Mutations in a helical minibinder designed against a Nostocales peroxiredoxin

The starting design was a 65-residue minibinder that laid two helices against a peroxiredoxin from Nostocales.

Target: MPGEKVPELKVNILNGEDWKLSEDAFTNMKLIVFYRGLHCPLCKAYVGELDKKINEFAQLDIDIVAISGDSEEKAKLTKAKWNLQEIKIGYNHSVESMAKWGLYISEGAFPSEPSLFNEPGIFLIKSDKTLFFAGVNNAPFARPPLDDLISGIKYITTNDYPVRGTVEMSKYNMVEELITNT

Starting design: SKEEERLRKIRNLKEYYEEMQKDFDEAEKYLEERGASDDEKAELKEDRKAFEKDYEAYLEELKSQ

Backbone model:
């Protein structure tokens, strides 16, 4: 839920130390990009653009990590084949964690795919580890345009824009009252 | 049964092929709209060809079981 603490996240980092979100100290926000994996051509295009724009995000004090459920071997191929230079790549994201993050999960139909993999999800996390923005897709297309996201982050930080979408209906209304009124 | 599972795999694979072809089309559109280099566009076309070859090989393997 927006405004609440995000689930724990622990992944391996390609050419780096293992990473835990709870232990990561950052000053503004972290952008977490869950992509489908090496097999996804739209992810190649989107993560490739993200890699090229990493300095634009850094100027806003936004750290970025792109994460998949892929093995280390596939993460190495991703870096090489997608010509990724700057972006931090997380791998070995567990199916249990995908579910806790509210990602949609698909079954692979092809030998080169993992048997289960997440569909896209983009999360902007505040330094207190609360969720500010979530974009969850059940398809690789129609992800947030990165220039719009950059502009939105500028607006958020410049104007101290409040988190939105904080109402949980089960807490807001009694279930019996909702059923009765319909 | 093994035969029902094999036929289900073939059907799923054909549906997946159609989805992947649409994904490649969208990726080409994405690269064009972002002004990607000719090398990037050519790499995507090679990725599609490799996928198509892998699909045909796997489809034939499933049919021969």
């Amino acid at each position: 839920m927006p405004g609440e603490k995000v689930p724990e996240l622990k992944v391996n980092i390609l050419n780096g130390e293992d990473w835990k979100l709870s232990e990561d100290a950052f000053t503004n926000m972290k952008l977490i990009v869950f992509y489908r994996g090496l097999h996804c051509p739209l992810c190649k295009a989107y993560v490739g653009e993200l890699d090229k724009k990493i300095n634009e995000f850094a100027q806003l004090d936004i750290d970025i990590v792109a994460i998949s459920g892929d093995s280390e071997e596939k993460a190495k191929l991703t870096k090489a084949k997608w010509n990724l230079q700057e972006i931090k790549i997380g791998y070995n994201h567990s199916v249990e964690s995908m579910a806790k993050w509210g990602l949609y999960i698909s079954e692979g139909a092809f030998p080169s795919e993992p048997s289960l993999f997440n569909e896209p999800g983009i999360f902007l996390i505040k330094s207190d580890k609360t969720l500010f923005f979530a974009g969850v897709n059940n398809a690789p297309f129609a992800r947030p345009p990165l220039d719009d996201l950059i502009s939105g982050i500028k607006y958020i930080t410049t104007n101290d824009y409040p988190v939105r979408g904080t109402v949980e209906m089960s807490k807001y209304n009694m279930v019996e009252e909702l059923i009765t009124n319909t | 049964s093994k035969e029902e599972e094999r036929l289900r795999k073939i059907r799923n694979l054909k549906e997946y092929y159609e989805e992947m072809q649409k994904d490649f089309d969208e990726a080409e559109k994405y690269l064009e709209e972002r002004g990607a280099s000719d090398d990037e566009k050519a790499e995507l076309k090679e990725d599609r060809k490799a996928f198509e070859k892998d699909y045909e090989a796997y489809l034939e393997e499933l049919k021969s079981q």

Along the binder's first helix, L13 and Y16 met the target's F110 loop, M20, F24, E26 and A27 covered target P41 and L42, and Y30, L31 and R34 lay near target A45 and E49. The second helix paired E40 with target K52, and E43 and D47 with target K44, while D54 and Y58 reached F110. All structures and effects described here were derived by computational prediction, not by measurement.

The first trial made N12->L on the first helix, where the asparagine had no lasting target contact. Once it was introduced, the design became a far weaker binder in the prediction. The variant could not be placed reliably on the target, a result the contacts did not explain.

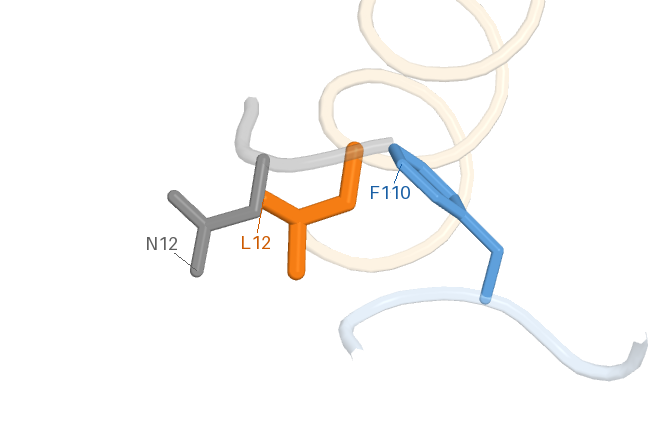
N12->L near target F110, with the old side chain gray, the new one orange and target residues blue, as in all close-ups. Dashes in these pictures mark polar contacts in a single prediction; some don't hold up in repeat predictions, and the text doesn't count them.

D23->E lengthened a first-helix acid that formed a salt bridge with target R36. The predicted outcome was a large loss of affinity. No dependable binding position emerged, and since the charge was unchanged, the extra length may have been hard to accommodate.

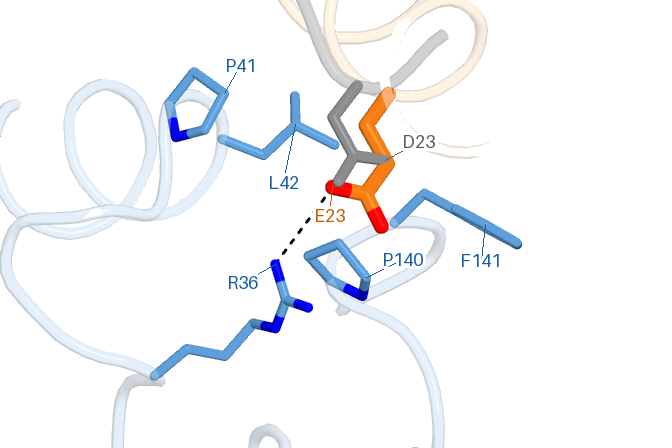
D23->E with target R36, P41, L42, P140 and F141.

The next trial combined N12->L/L13->A/R34->I on the first helix. N12 had been free of the target, L13 had rested on target F110, and R34 had lain against target E49 in a salt bridge. Following these mutations, the binder was expected to bind more tightly, and it became the running best. Neither L12 nor A13 made steady contact, while I34 still met E49 without the charge pairing. Binder Y16 lost its hydrogen bond to target E113, and D54 its contact with F110. These losses did not explain the gain, and no single mutation could be credited, although L12 was evidently acceptable in this company.

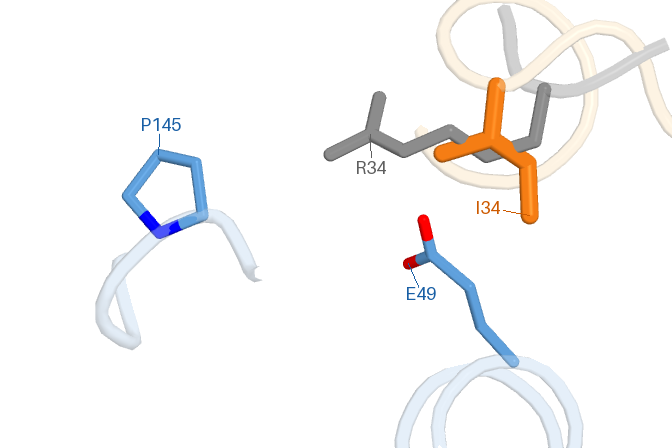
R34->I with target E49 and P145.

E26->L replaced a first-helix glutamate that leaned on target L42. Computationally, this binder compared unfavorably with the running best. L26 reached both L42 and target F141, binder Y16 regained its hydrogen bond, and binder D23 settled against target P41. The added contacts brought no benefit, perhaps because branched leucine fitted less well than a flexible side chain.

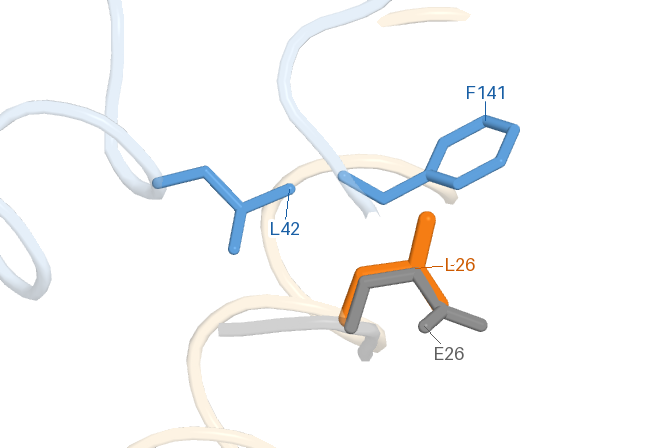
E26->L with target L42 and F141.

L44->N changed a second-helix leucine that only grazed target P41. The variant probably bound about as strongly as the running best, which was retained. N44 grazed the same proline and binder E43 moved closer against target K44, suggesting that the binder's position 44 contributed little.

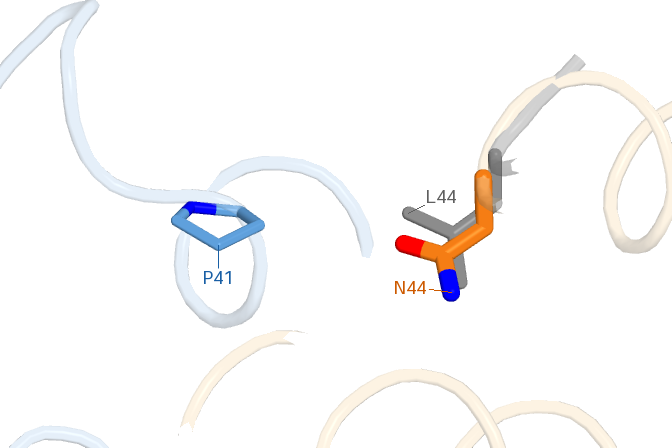
L44->N with target P41.

E43->S shortened a second-helix residue that formed a salt bridge with target K44. With serine in place, the design became a tighter binder in the model and the new running best. S43 hydrogen-bonded to K44. Because binder D47 could also pair with that lysine, a small polar partner may have sufficed, with less flexibility to surrender on binding.

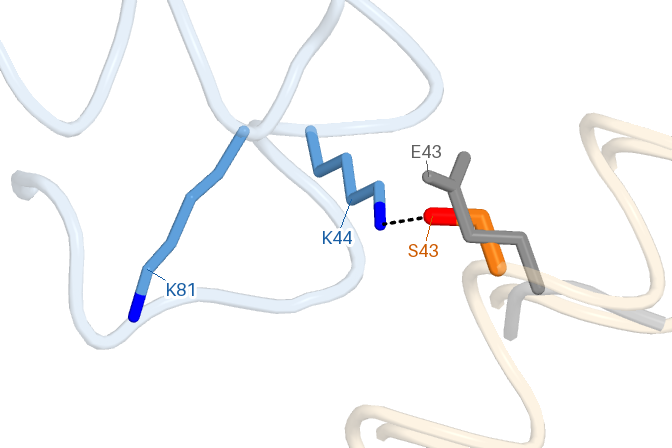
E43->S with target K44 and K81.

S43->I then exchanged that hydrogen-bonding serine for a branched hydrocarbon. The prediction was a steep loss of affinity, and the binder's position became uncertain. Isoleucine cannot hydrogen-bond through its side chain, and its nonpolar bulk probably suited the neighborhood of target K44 poorly.

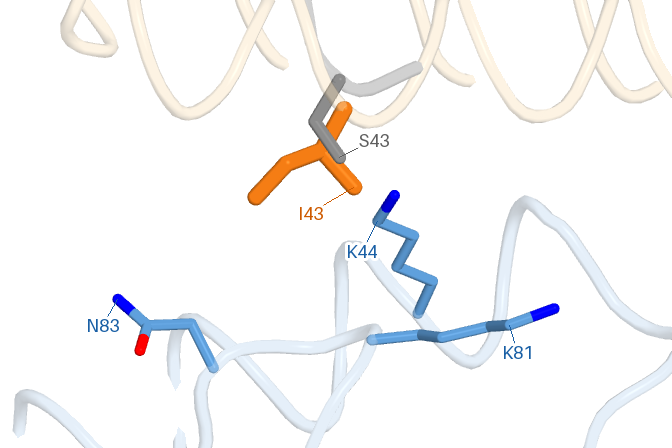
S43->I, laid onto the earlier design's pose, with target K44, K81 and N83.

Y58->L altered a second-helix tyrosine that lay against target F110 and P111. After this mutation, the binder was expected to bind far less tightly. L58 kept F110 but lost P111. Aromatic rings stack well on proline, and leucine apparently lacked the breadth to cover both residues.

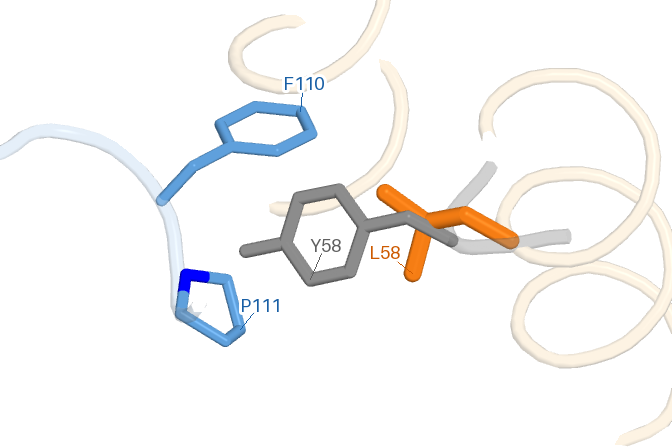
Y58->L with target F110 and P111.

Y30->L replaced a first-helix tyrosine that spanned target A45, Y46 and E49 and hydrogen-bonded to E49. In the computed comparison, the variant fell far below the running best. It had no well-defined placement, plausibly because leucine offered neither the broad ring nor the hydroxyl.

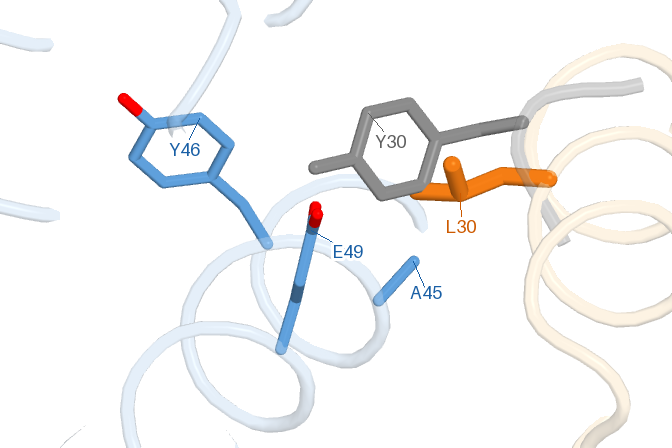
Y30->L with target A45, Y46 and E49.

Another trial joined D23->K/E26->L/Y58->P. Binder D23 by then only brushed target R36, P41, L42 and P140, while E26 met L42 and Y58 met F110 and P111. This variant probably bound much less strongly, and it could not be positioned with confidence. Lysine might have repelled R36, proline removed the ring and could have disrupted the second helix, and E26->L had already been unfavorable alone. Their shares could not be separated.

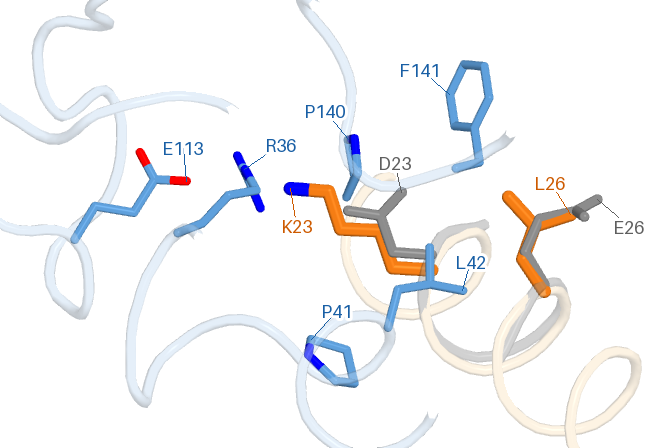
D23->K and E26->L with target R36, P41, L42, E113, P140 and F141.

Y55->H changed a second-helix tyrosine that rested against target F110 in the running best. Once histidine was introduced, the design became a weaker binder by prediction. H55 still touched F110, but its smaller, more polar ring was likely a poorer partner for phenylalanine.

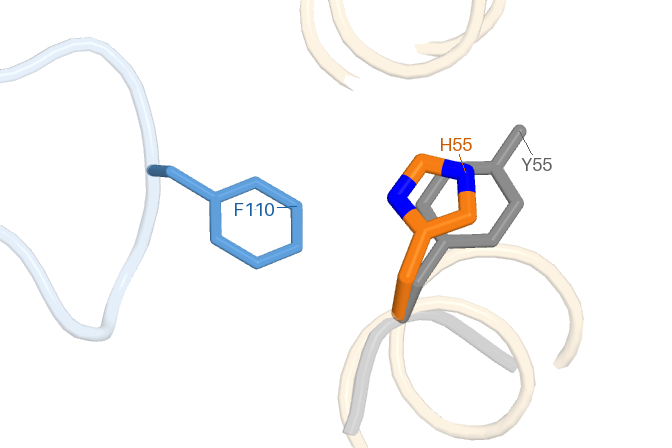
Y55->H with target F110.

D54->F replaced the neighboring aspartate, which was again in contact with target F110. The predicted result was a loss of affinity. F54 touched both F110 and P111, so the contacts offered no clear explanation, although another ring may have crowded those already around this loop.

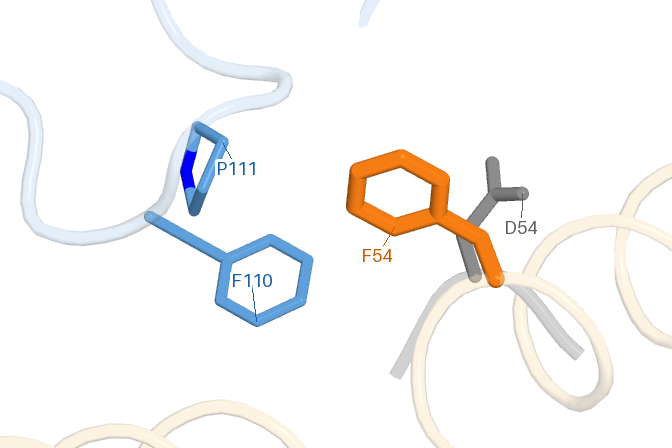
D54->F with target F110 and P111.

K22->F changed a first-helix lysine with no persistent target contact. Following the mutation, the binder was predicted to hold the target more tightly, and it became the running best. F22 lay against target F141, and binder E19 gained a salt bridge to target R36. The ring probably extended the interface over a hydrophobic surface that lysine had left unused.

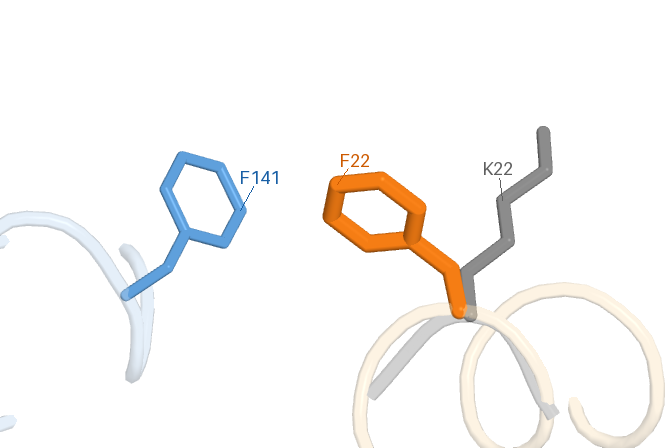
K22->F with target F141.

E18->P placed proline in the first helix, at a glutamate that did not engage the target. Computationally, the binder compared favorably with the running best and replaced it. P18 also stayed clear of the target, and the E19 salt bridge disappeared. The contacts did not account for the gain, and proline ordinarily destabilizes the middle of a helix.

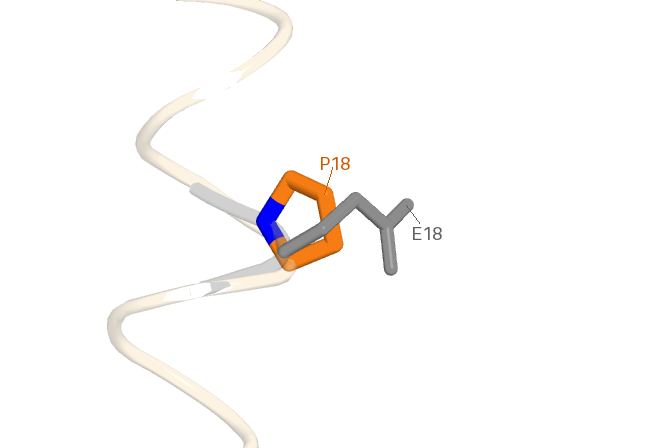
E18->P, with no target residue close enough to be drawn.

L44->N was tried again, with the leucine now lightly touching target P41 and K44. The variant probably bound about as strongly as the running best and was not carried forward. N44 kept the same marginal contacts, again suggesting a tolerant position.

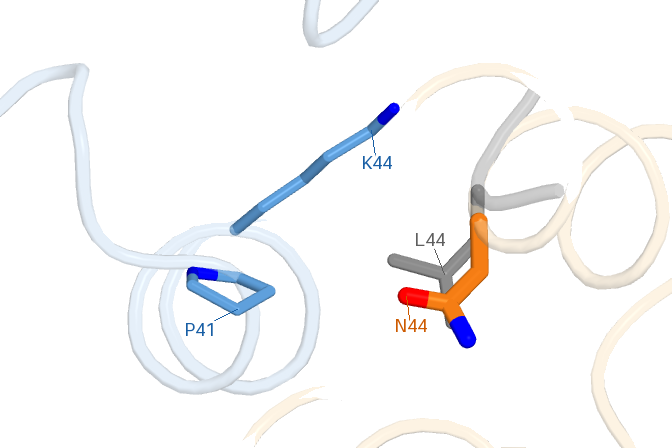
L44->N with target P41 and K44.

E26->M returned to the glutamate beside target L42. With methionine introduced, the modelled binder was neither appreciably tighter nor weaker, and the running best stood. M26 kept the L42 contact. Given the earlier leucine result, an unbranched, flexible shape seemed to matter more here than charge.

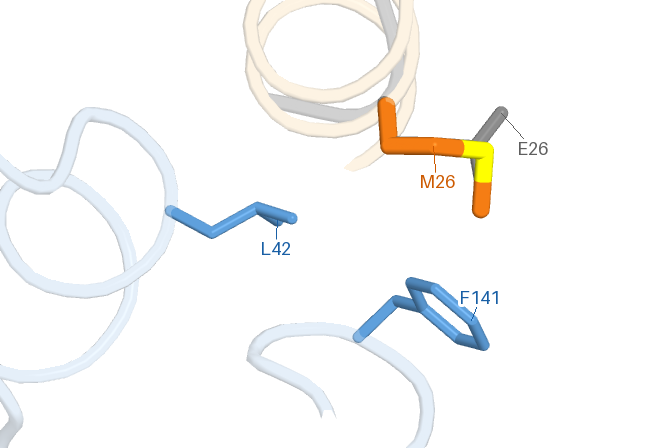
E26->M with target L42 and F141.

The best design overall carried N12->L/L13->A/E18->P/K22->F/R34->I/E43->S. It was predicted to bind far better than the starting design, with a confidently modelled interface.

Final design: SKEEERLRKIRLAKEYYPEMQFDFDEAEKYLEEIGASDDEKASLKEDRKAFEKDYEAYLEELKSQ

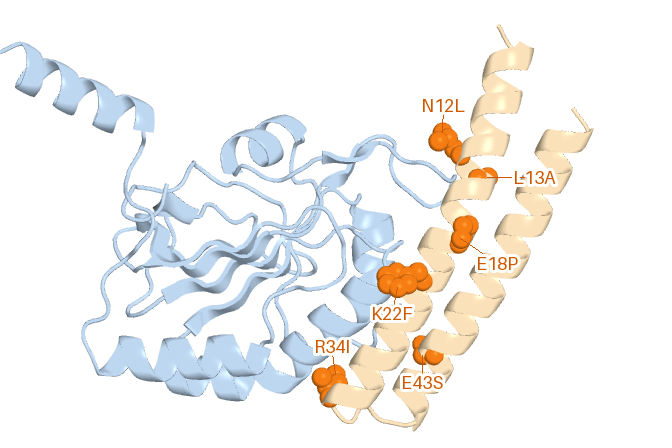
The final complex, with the target pale blue, the binder pale orange and side chains that differ from the start shown as orange spheres.

For this target, the predictions favored aromatic side chains at particular sites: binder Y30 across target A45, Y46 and E49, Y58 over F110 and P111, Y55 beside F110, and F22 against F141. Binder Y16 and F51 also enclosed F110, with Y16 hydrogen-bonded to E113, while M20, F24 and A27 covered target P41, though none of these was mutated. The target's lysines were met by polar partners, with binder S43 and D47 at K44 and E40 at K52. Position 23 of the binder did best with the short aspartate, position 26 accepted unbranched glutamate or methionine, and position 44 tolerated leucine or asparagine.

The predictions disfavored shrinking the tyrosines at binder positions 30, 55 and 58, lengthening residue 23, and placing leucine at 26, isoleucine at 43 or phenylalanine at 54. Leucine at 12 was acceptable only alongside other mutations, and the unexplained gain from proline at 18 offered no general rule. Added hydrophobic contact was favored where binder F22 reached target F141, but it did not by itself guarantee tighter predicted binding.